The target is a thioredoxin-dependent peroxiredoxin: MIASGSQAPSFSLPGTDGNSIGRYDLSEYTEKGTVVLLFYPFDFSPVCTAELCGFRDSEWLTFTPDLDVFGVSTDSAFAHRTFIQQNDLPFPLLSDRDGRVSEQYGVLYEELEGHPNVSKRAVFVIDDDRTVQYAWEADEYTIDPDIDEVHRAVEELASVEV

The starting binder is a nanobody, numbered sequentially rather than by an antibody scheme: EVQLVESGGGVVQPGRSLRLSCAASGFKLSNAWMHWVRQAPGKGLEWIGYISESGYLRYNPSLKSLVTISRDDSTNTLYLQMNSLRAEDTAIYYCAKEGGEDDEEDDDEFFDYWGKGTLVTVSS

Predicted starting complex, target first:
Amino acid sequence: MIASGSQAPSFSLPGTDGNSIGRYDLSEYTEKGTVVLLFYPFDFSPVCTAELCGFRDSEWLTFTPDLDVFGVSTDSAFAHRTFIQQNDLPFPLLSDRDGRVSEQYGVLYEELEGHPNVSKRAVFVIDDDRTVQYAWEADEYTIDPDIDEVHRAVEELASVEV
Amino acid sequence: EVQLVESGGGVVQPGRSLRLSCAASGFKLSNAWMHWVRQAPGKGLEWIGYISESGYLRYNPSLKSLVTISRDDSTNTLYLQMNSLRAEDTAIYYCAKEGGEDDEEDDDEFFDYWGKGTLVTVSS
């Protein structure tokens, strides 16, 4: 896993906001402010659903200025669109189909439960200089991130503007 | 030119099975990631599953026990087998090809290719 203080690898991935499939370039969003990347193993799994819905239900996502959140997995953007629609997710999901971006971030399983190229459960908070300010990886793929911890990392970046 | 033509839809009684076909032209199925997607009246798109270029299969877990995706490379045809159909399976069923390395990266949009769909009506 890449460490806090490292520069976040750049990428351009297909993804969806739940309506259309398009491409998402990390540097375009870090130019605007803070980016949170939520790497996770599988669309539709109970643990991944609980994680992403937990972030969806977090009020600070709505009230934090210049914040973009993206989920990342090796699922197809077609699966992502259904997953967003079924759970009313308010942030795009990105498709790292070949696992290359997950590998660059150091959060790739080469195989998990018989599936090749699966993203580990991890969270990165990236500032407007594309520097990682918070990095977390689950000890086991079934352990969800601490959303309050992620919130605090985001608030530290936003407090500079206040 | 990429073309996808779905067929095999129609009216079917609950509990029956149905096999949909998707005839592909302009590319080989063995070089593409192919999806089945459906849209019930008044609902959003529901992803059913895919078959990768190498033949790897993945399904929406809510449908996994009800559907099977396969392809015949010799006829360049994709299939969706559906079993134990219910009224809630009434939908337009589409096959779709992922836009791949052949698409221009300079565009802000990810291009994908869809058939026109085939209507399945499950009615008693």
């Amino acid at each position: 896993m890449i460490a806090s203080g490292s520069q976040a690898p750049s990428f351009s991935l297909p993804g969806t906001d739940g309506n259309s499939i398009g491409r998402y370039d990390l540097s375009e969003y870090t130019e605007k402010g803070t980016v949170v990347l939520l790497f996770y193993p599988f669309d539709f799994s109970p643990v991944c659903t609980a994680e992403l819905c937990g972030f969806r239900d977090s009020e600070w996502l709505t009230f934090t200025p210049d914040l973009d959140v993206f989920g990342v997995s090796t699922d197809s953007a077609f699966a992502h669109r259904t997953f967003i629609q079924q759970n009313d997710l308010p942030f795009p999901l990105l498709s790292d189909r070949d696992g290359r971006v997950s590998e660059q971030y150091g959060v790739l399983y080469e195989e998990l439960e018989g599936h090749p190229n699966v993203s580990k459960r991890a969270v990165f908070v990236i500032d407007d200089d594309r520097t990682v300010q918070y990095a977390w990886e689950a000890d086991e793929y079934t352990i969800d991130p601490d959303i309050d911890e992620v919130h605090r990392a985001v608030e530290e970046l936003a407090s500079v503007e206040v | 030119e990429v073309q996808l033509v779905e067929s095999g839809g129609g009216v079917v009684q609950p509990g029956r099975s149905l096999r949909l076909s998707c005839a592909a032209s302009g590319f080989k199925l063995s070089n593409a990631w192919m999806h089945w997607v459906r849209q019930a009246p008044g609902k959003g798109l529901e992803w059913i599953g895919y078959i990768s270029e190498s033949g790897y299969l993945r399904y929406n877990p809510s449908l996994k026990s009800l559907v099977t995706i396969s392809r015949d490379d010799s006829t360049n045809t994709l299939y969706l087998q559906m079993n134990s159909l219910r009224a809630e399976d009434t939908a337009i069923y589409y096959c779709a090809k992922e836009g791949g390395e052949d698409d221009e990266e300079d565009d802000d949009e990810f291009f994908d290719y869809w058939g026109k769909g085939t209507l399945v009506t499950v009615s008693s």

All structures and binding outcomes here are predictions, with no experimental measurements behind them.

The first variant is Y56Q/A96L. In the binder, Tyr56 of CDR2 hydrogen-bonds to target His115 and rests against target Pro116, while Ala96 of CDR3 touches target Phe78. The pair is likely a setback for predicted binding. The variant cannot be placed reliably on the target, so its contacts are unknown. Losing the aromatic ring or crowding target Phe78 could each be responsible.

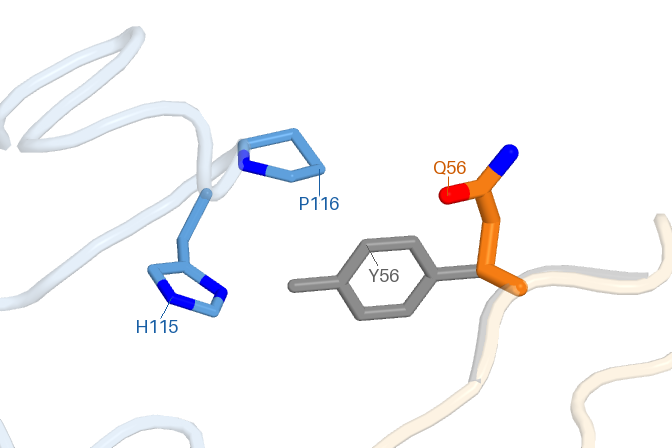
Y56Q is laid onto the earlier design's pose, with the old side chain gray, the new one orange, and target His115 and Pro116 blue. Only one of the repeated predictions is pictured each time, with dashes for its possible hydrogen bonds; the text goes by what most predictions agree on, which may be fewer bonds.

W33Y changes a CDR1 tryptophan that lies against target Arg97. For this variant, the predicted affinity declines. No dependable pose emerges, but tryptophan's broad ring system generally suits arginine, and the smaller tyrosine may cover it less well.

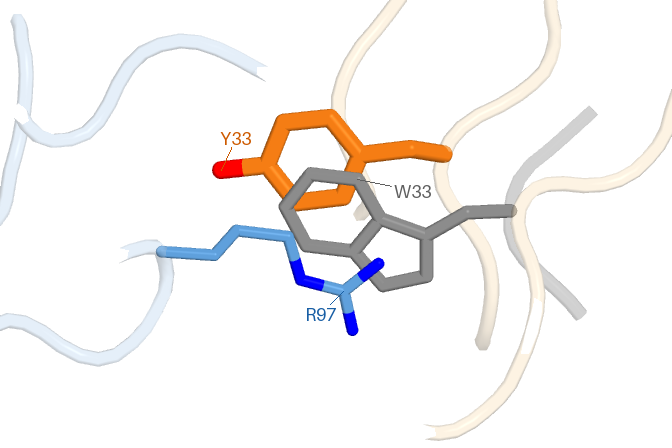
W33Y is shown beside target Arg97.

R58K/E98R alters the binder's salt bridges. Arg58 in CDR2 pairs with target Asp75 and touches target Phe42; Glu98 in CDR3 pairs with target Arg97 and touches target Phe78. Placed in the current lead, still the starting design, these mutations shift modelled binding unfavorably. The pose is uncertain. Reversing the charge beside target Arg97 is a plausible cause, though it is not tested alone.

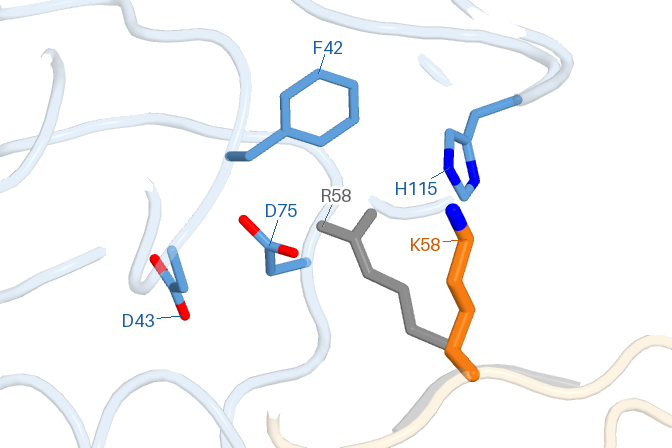
R58K is laid onto the earlier pose among target Phe42, Asp43, Asp75 and His115.

H35Y/D112I replaces His35 in CDR1 and Asp112 in CDR3, both in contact with target Phe78. The combination is predicted to be a setback. Without a reliable pose, one can only suggest that the bulkier tyrosine or the branched isoleucine fits poorly around the target's ring.

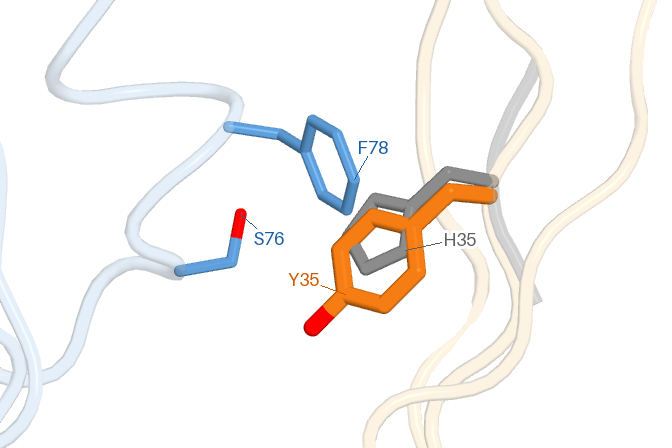
H35Y is shown with target Ser76 and Phe78.

W33E puts an acid in place of the binder tryptophan that meets target Arg97. For this variant, the computed affinity falls, and the starting design remains the current lead. The new contacts cannot be assigned, but an opposite charge appears to be a poor substitute for a broad aromatic face against this arginine.

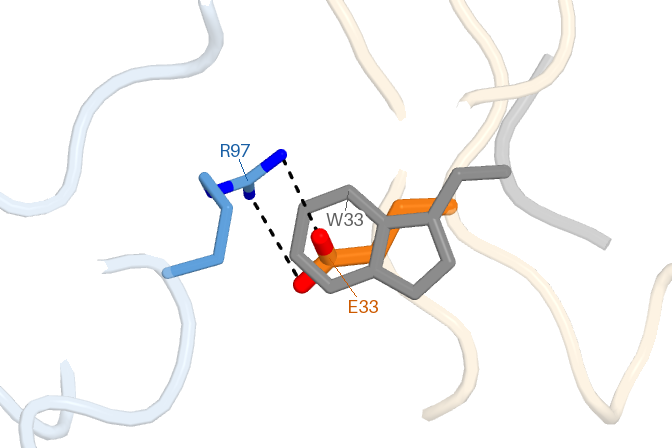
W33E is shown next to target Arg97.

E101Y changes a CDR3 glutamate that has no consistent contact with the target. In the current lead, it shifts predicted binding favorably and is carried forward. Binder Tyr101 lies against target Pro14 and Arg97, while framework Leu45 loses its contact with target Arg81. The ring probably helps by covering surface that the glutamate left unused.

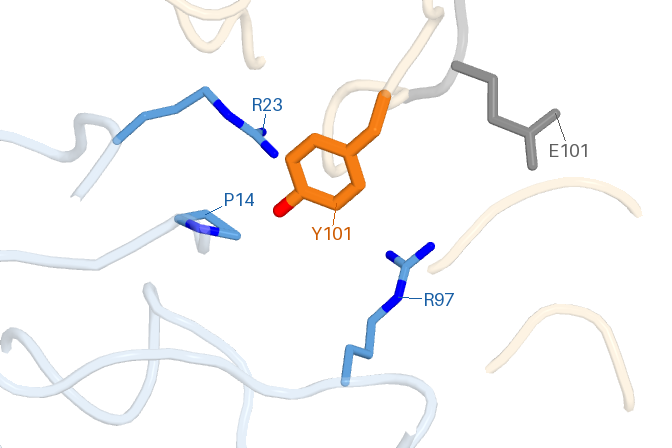
E101Y is shown with target Pro14, Arg23 and Arg97.

W33D/D112M replaces the binder's Trp33, which meets target Arg97, and its Asp112, which meets target Phe78. This is likely a large setback for modelled binding. No trustworthy pose results. Removing the tryptophan is a reasonable suspect given W33Y and W33E, but the methionine may contribute.

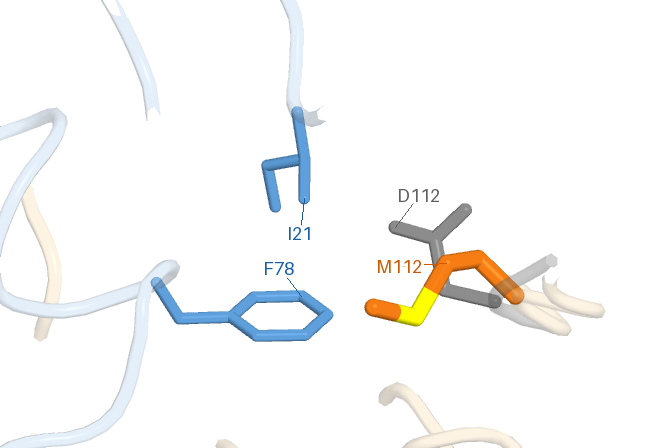
D112M is laid onto the earlier pose near target Ile21 and Phe78.

R58K/E109D/D112F changes the binder's Arg58, salt-bridged to target Asp75, along with CDR3 residues Glu109, which has no stable contact, and Asp112, which touches target Phe78. For this variant, the predicted affinity improves, and all three mutations join the current lead. Binder Lys58 keeps the salt bridge, hydrogen-bonds to the backbone of target Asp43 and touches target Phe44. Binder Phe112 meets target Phe78, plausibly a better match than an acid against a nonpolar ring.

The pose also shifts. Binder Asn60 gains a hydrogen bond to target Gln86, and binder Gly99 gains a backbone hydrogen bond with target Arg97. Framework Leu45 and Trp47 lose their backbone hydrogen bonds with target Thr82, though Trp47 now rests against it, and binder Tyr56 leaves target Pro116. No single mutation can take the credit.

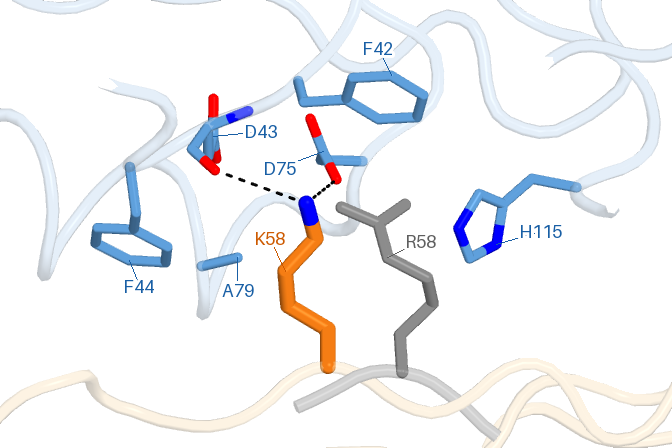
R58K is shown among target Phe42, Asp43, Phe44, Asp75, Ala79 and His115.

W33S/Y50Q exchanges binder rings for smaller polar groups. Trp33 now touches target Ser76 and Arg97, while Tyr50 in CDR2 hydrogen-bonds to target Asp75 and leans on the same serine. Placed in the current lead, the pair shifts computed binding very unfavorably. The pose is unresolved, but the mutations probably strip away packing along this target loop.

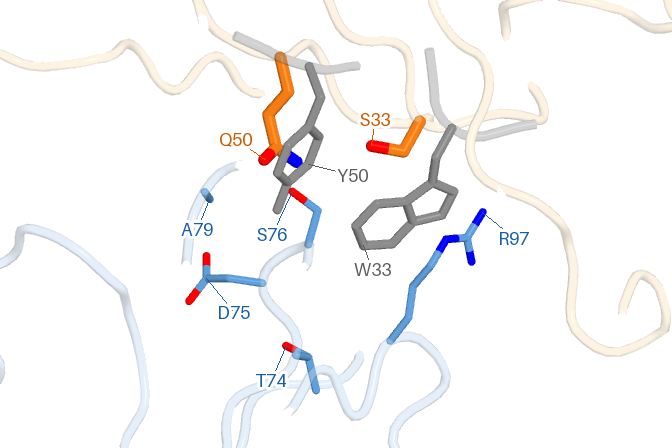
W33S/Y50Q is shown with target Thr74, Asp75, Ser76, Ala79 and Arg97.

W33Y/Y101A/F112Y alters binder Trp33, against target Ser76 and Arg97; binder Tyr101, now against target Arg97 and Asp98; and binder Phe112, against target Phe78. The set is predicted to be a major setback. With no reliable pose, the cause is open: aromatic cover for the arginine may shrink, and the added hydroxyl at binder position 112 may suit its nonpolar neighbor poorly.

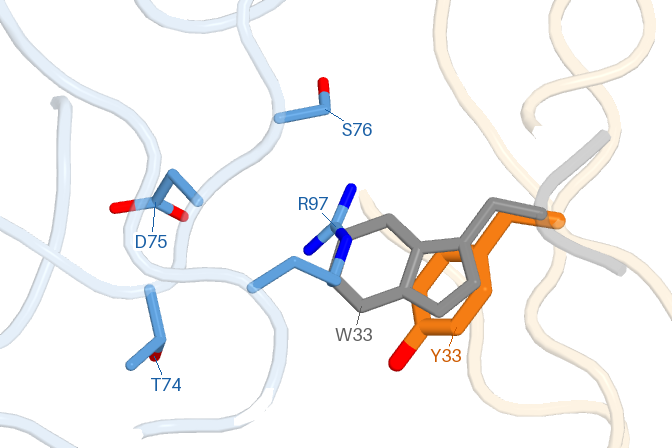
W33Y is shown with target Thr74, Asp75, Ser76 and Arg97.

L29I/D108E makes conservative changes in CDR1 and CDR3, where neither old residue holds a steady target contact. For this variant, the expected affinity improves, and it becomes the current lead. Binder Ile29 still makes no lasting contact, but binder Glu108 reaches target Ile21. Its extra methylene may supply the reach, although an indirect effect of L29I cannot be excluded.

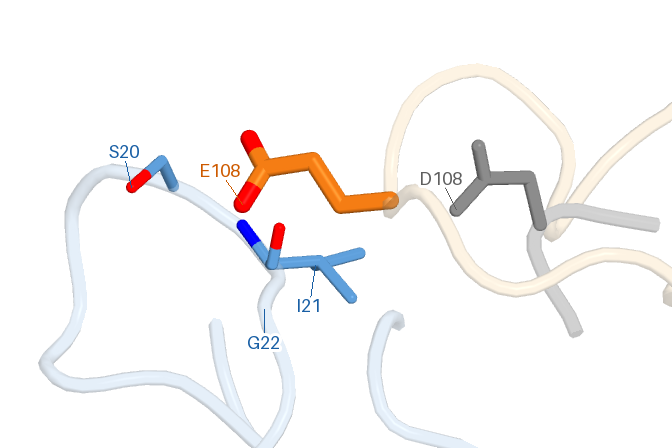
D108E is shown near target Ser20, Ile21 and Gly22, with the old binder laid onto the new pose.

D106E lengthens a CDR3 aspartate that only grazes target Arg23. In the current lead, it leaves predicted binding about where it was and is not kept. The glutamate also just brushes the arginine, so the added length apparently creates no useful charge pair.

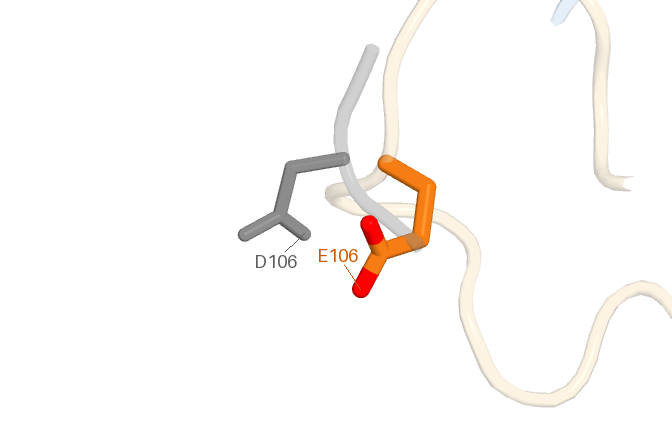
D106E is shown with no target residue near enough to draw.

Y50Q/Y56T replaces CDR2 tyrosines: Tyr50 hydrogen-bonds to target Asp75 and touches target Ser76, and Tyr56 rests on target His115. The pair is likely a setback for computed binding. Binder Gln50 hydrogen-bonds to the serine instead of the aspartate, and binder Thr56 still touches the histidine. Hydrogen bonds also vanish between binder Lys58 and the target Asp43 backbone, and between binder Glu98 and target Ser76. One or both rings may therefore hold neighboring polar groups in position.

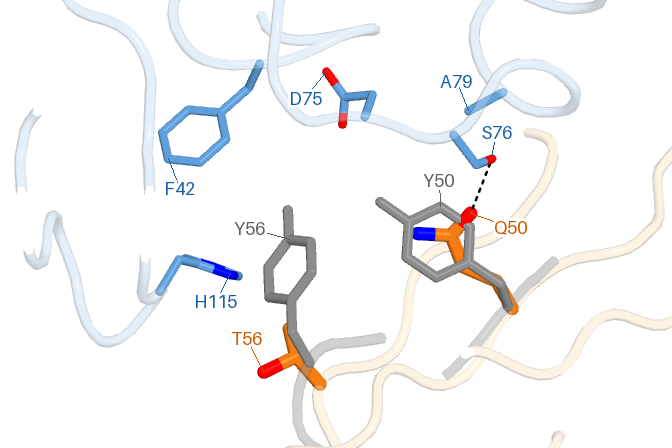
Y50Q/Y56T is shown with target Phe42, Asp75, Ser76, Ala79 and His115.

H35T/K58M changes binder His35, against target Phe78, and binder Lys58, which engages target Asp43, Phe44 and Asp75. For this variant, the modelled affinity declines sharply. The threonine scarcely reaches target Phe78. The methionine keeps the contact with target Phe44 but loses both the salt bridge and the backbone hydrogen bond, as expected without lysine's charged amino group. Either mutation, or both, could account for the decline.

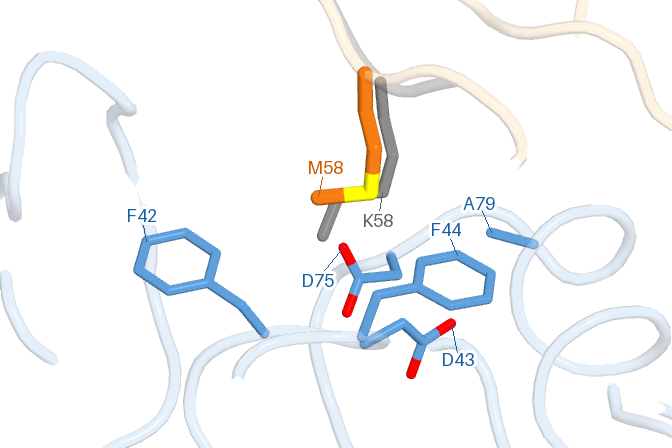
K58M is shown among target Phe42, Asp43, Phe44, Asp75 and Ala79.

N31D/F110S changes Asn31 in CDR1 and Phe110 in CDR3. Neither has a stable target contact in the current lead, although Phe110 touched target Pro14, Ile21 and Gly22 at the start. The pair shifts predicted binding favorably and is kept. Neither new residue makes a steady contact, so their contacts do not explain the gain.

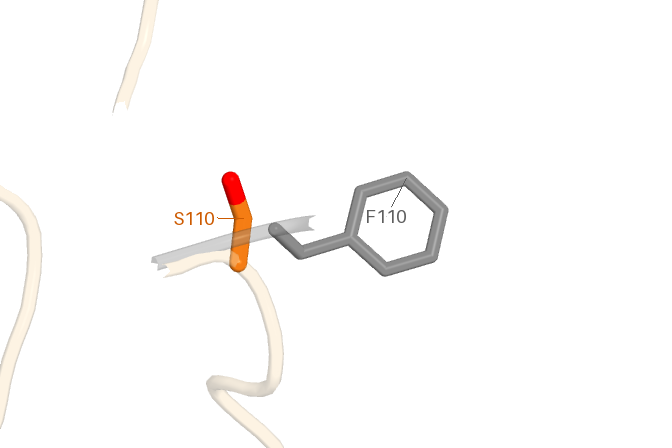
F110S is shown with no target residue close enough to include.

The best design overall carries L29I/N31D/R58K/E101Y/D108E/E109D/F110S/D112F. It has a confidently modelled interface and is predicted to bind far better than the starting nanobody.

Its sequence is: EVQLVESGGGVVQPGRSLRLSCAASGFKISDAWMHWVRQAPGKGLEWIGYISESGYLKYNPSLKSLVTISRDDSTNTLYLQMNSLRAEDTAIYYCAKEGGYDDEEDDEDSFFYWGKGTLVTVSS

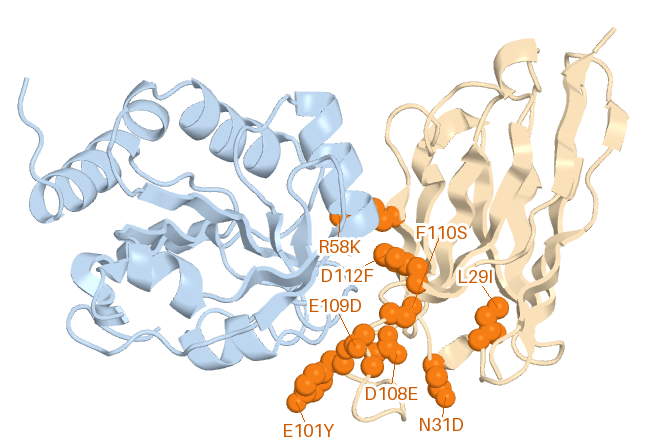
The final complex shows the target in pale blue and the binder in pale orange, with side chains that differ from the start as orange spheres.

For this target, the predictions favor a largely aromatic enclosure around its helical Phe78, supplied by binder His35, Val37, Trp47, Phe112 and Trp114. At target Arg97 they favor binder Trp33 for packing and binder Glu98 for a salt bridge. Trp33 has the clearest support, since replacing it alone with either tyrosine or glutamate weakens predicted binding.

Around target Asp75, the favored design pairs a hydrogen-bonding tyrosine at binder position 50 with a positively charged lysine at 58. Farther out, binder Tyr56 meets target His115, and binder Asn60 and Ser62 hydrogen-bond to target Gln86. Binder Phe111 covers target Pro14 and Ile21 through Arg23. Contacts in this part of CDR3 seem more adjustable: those first made by binder Tyr101 and Glu108 are absent from the final interface.

The predictions argue against shrinking binder Trp33. Less certainly, because the mutations came in combinations, they also disfavor replacing the binder's His35, Tyr50 or Tyr56, removing its positive charge at position 58, or reversing its negative charge at position 98.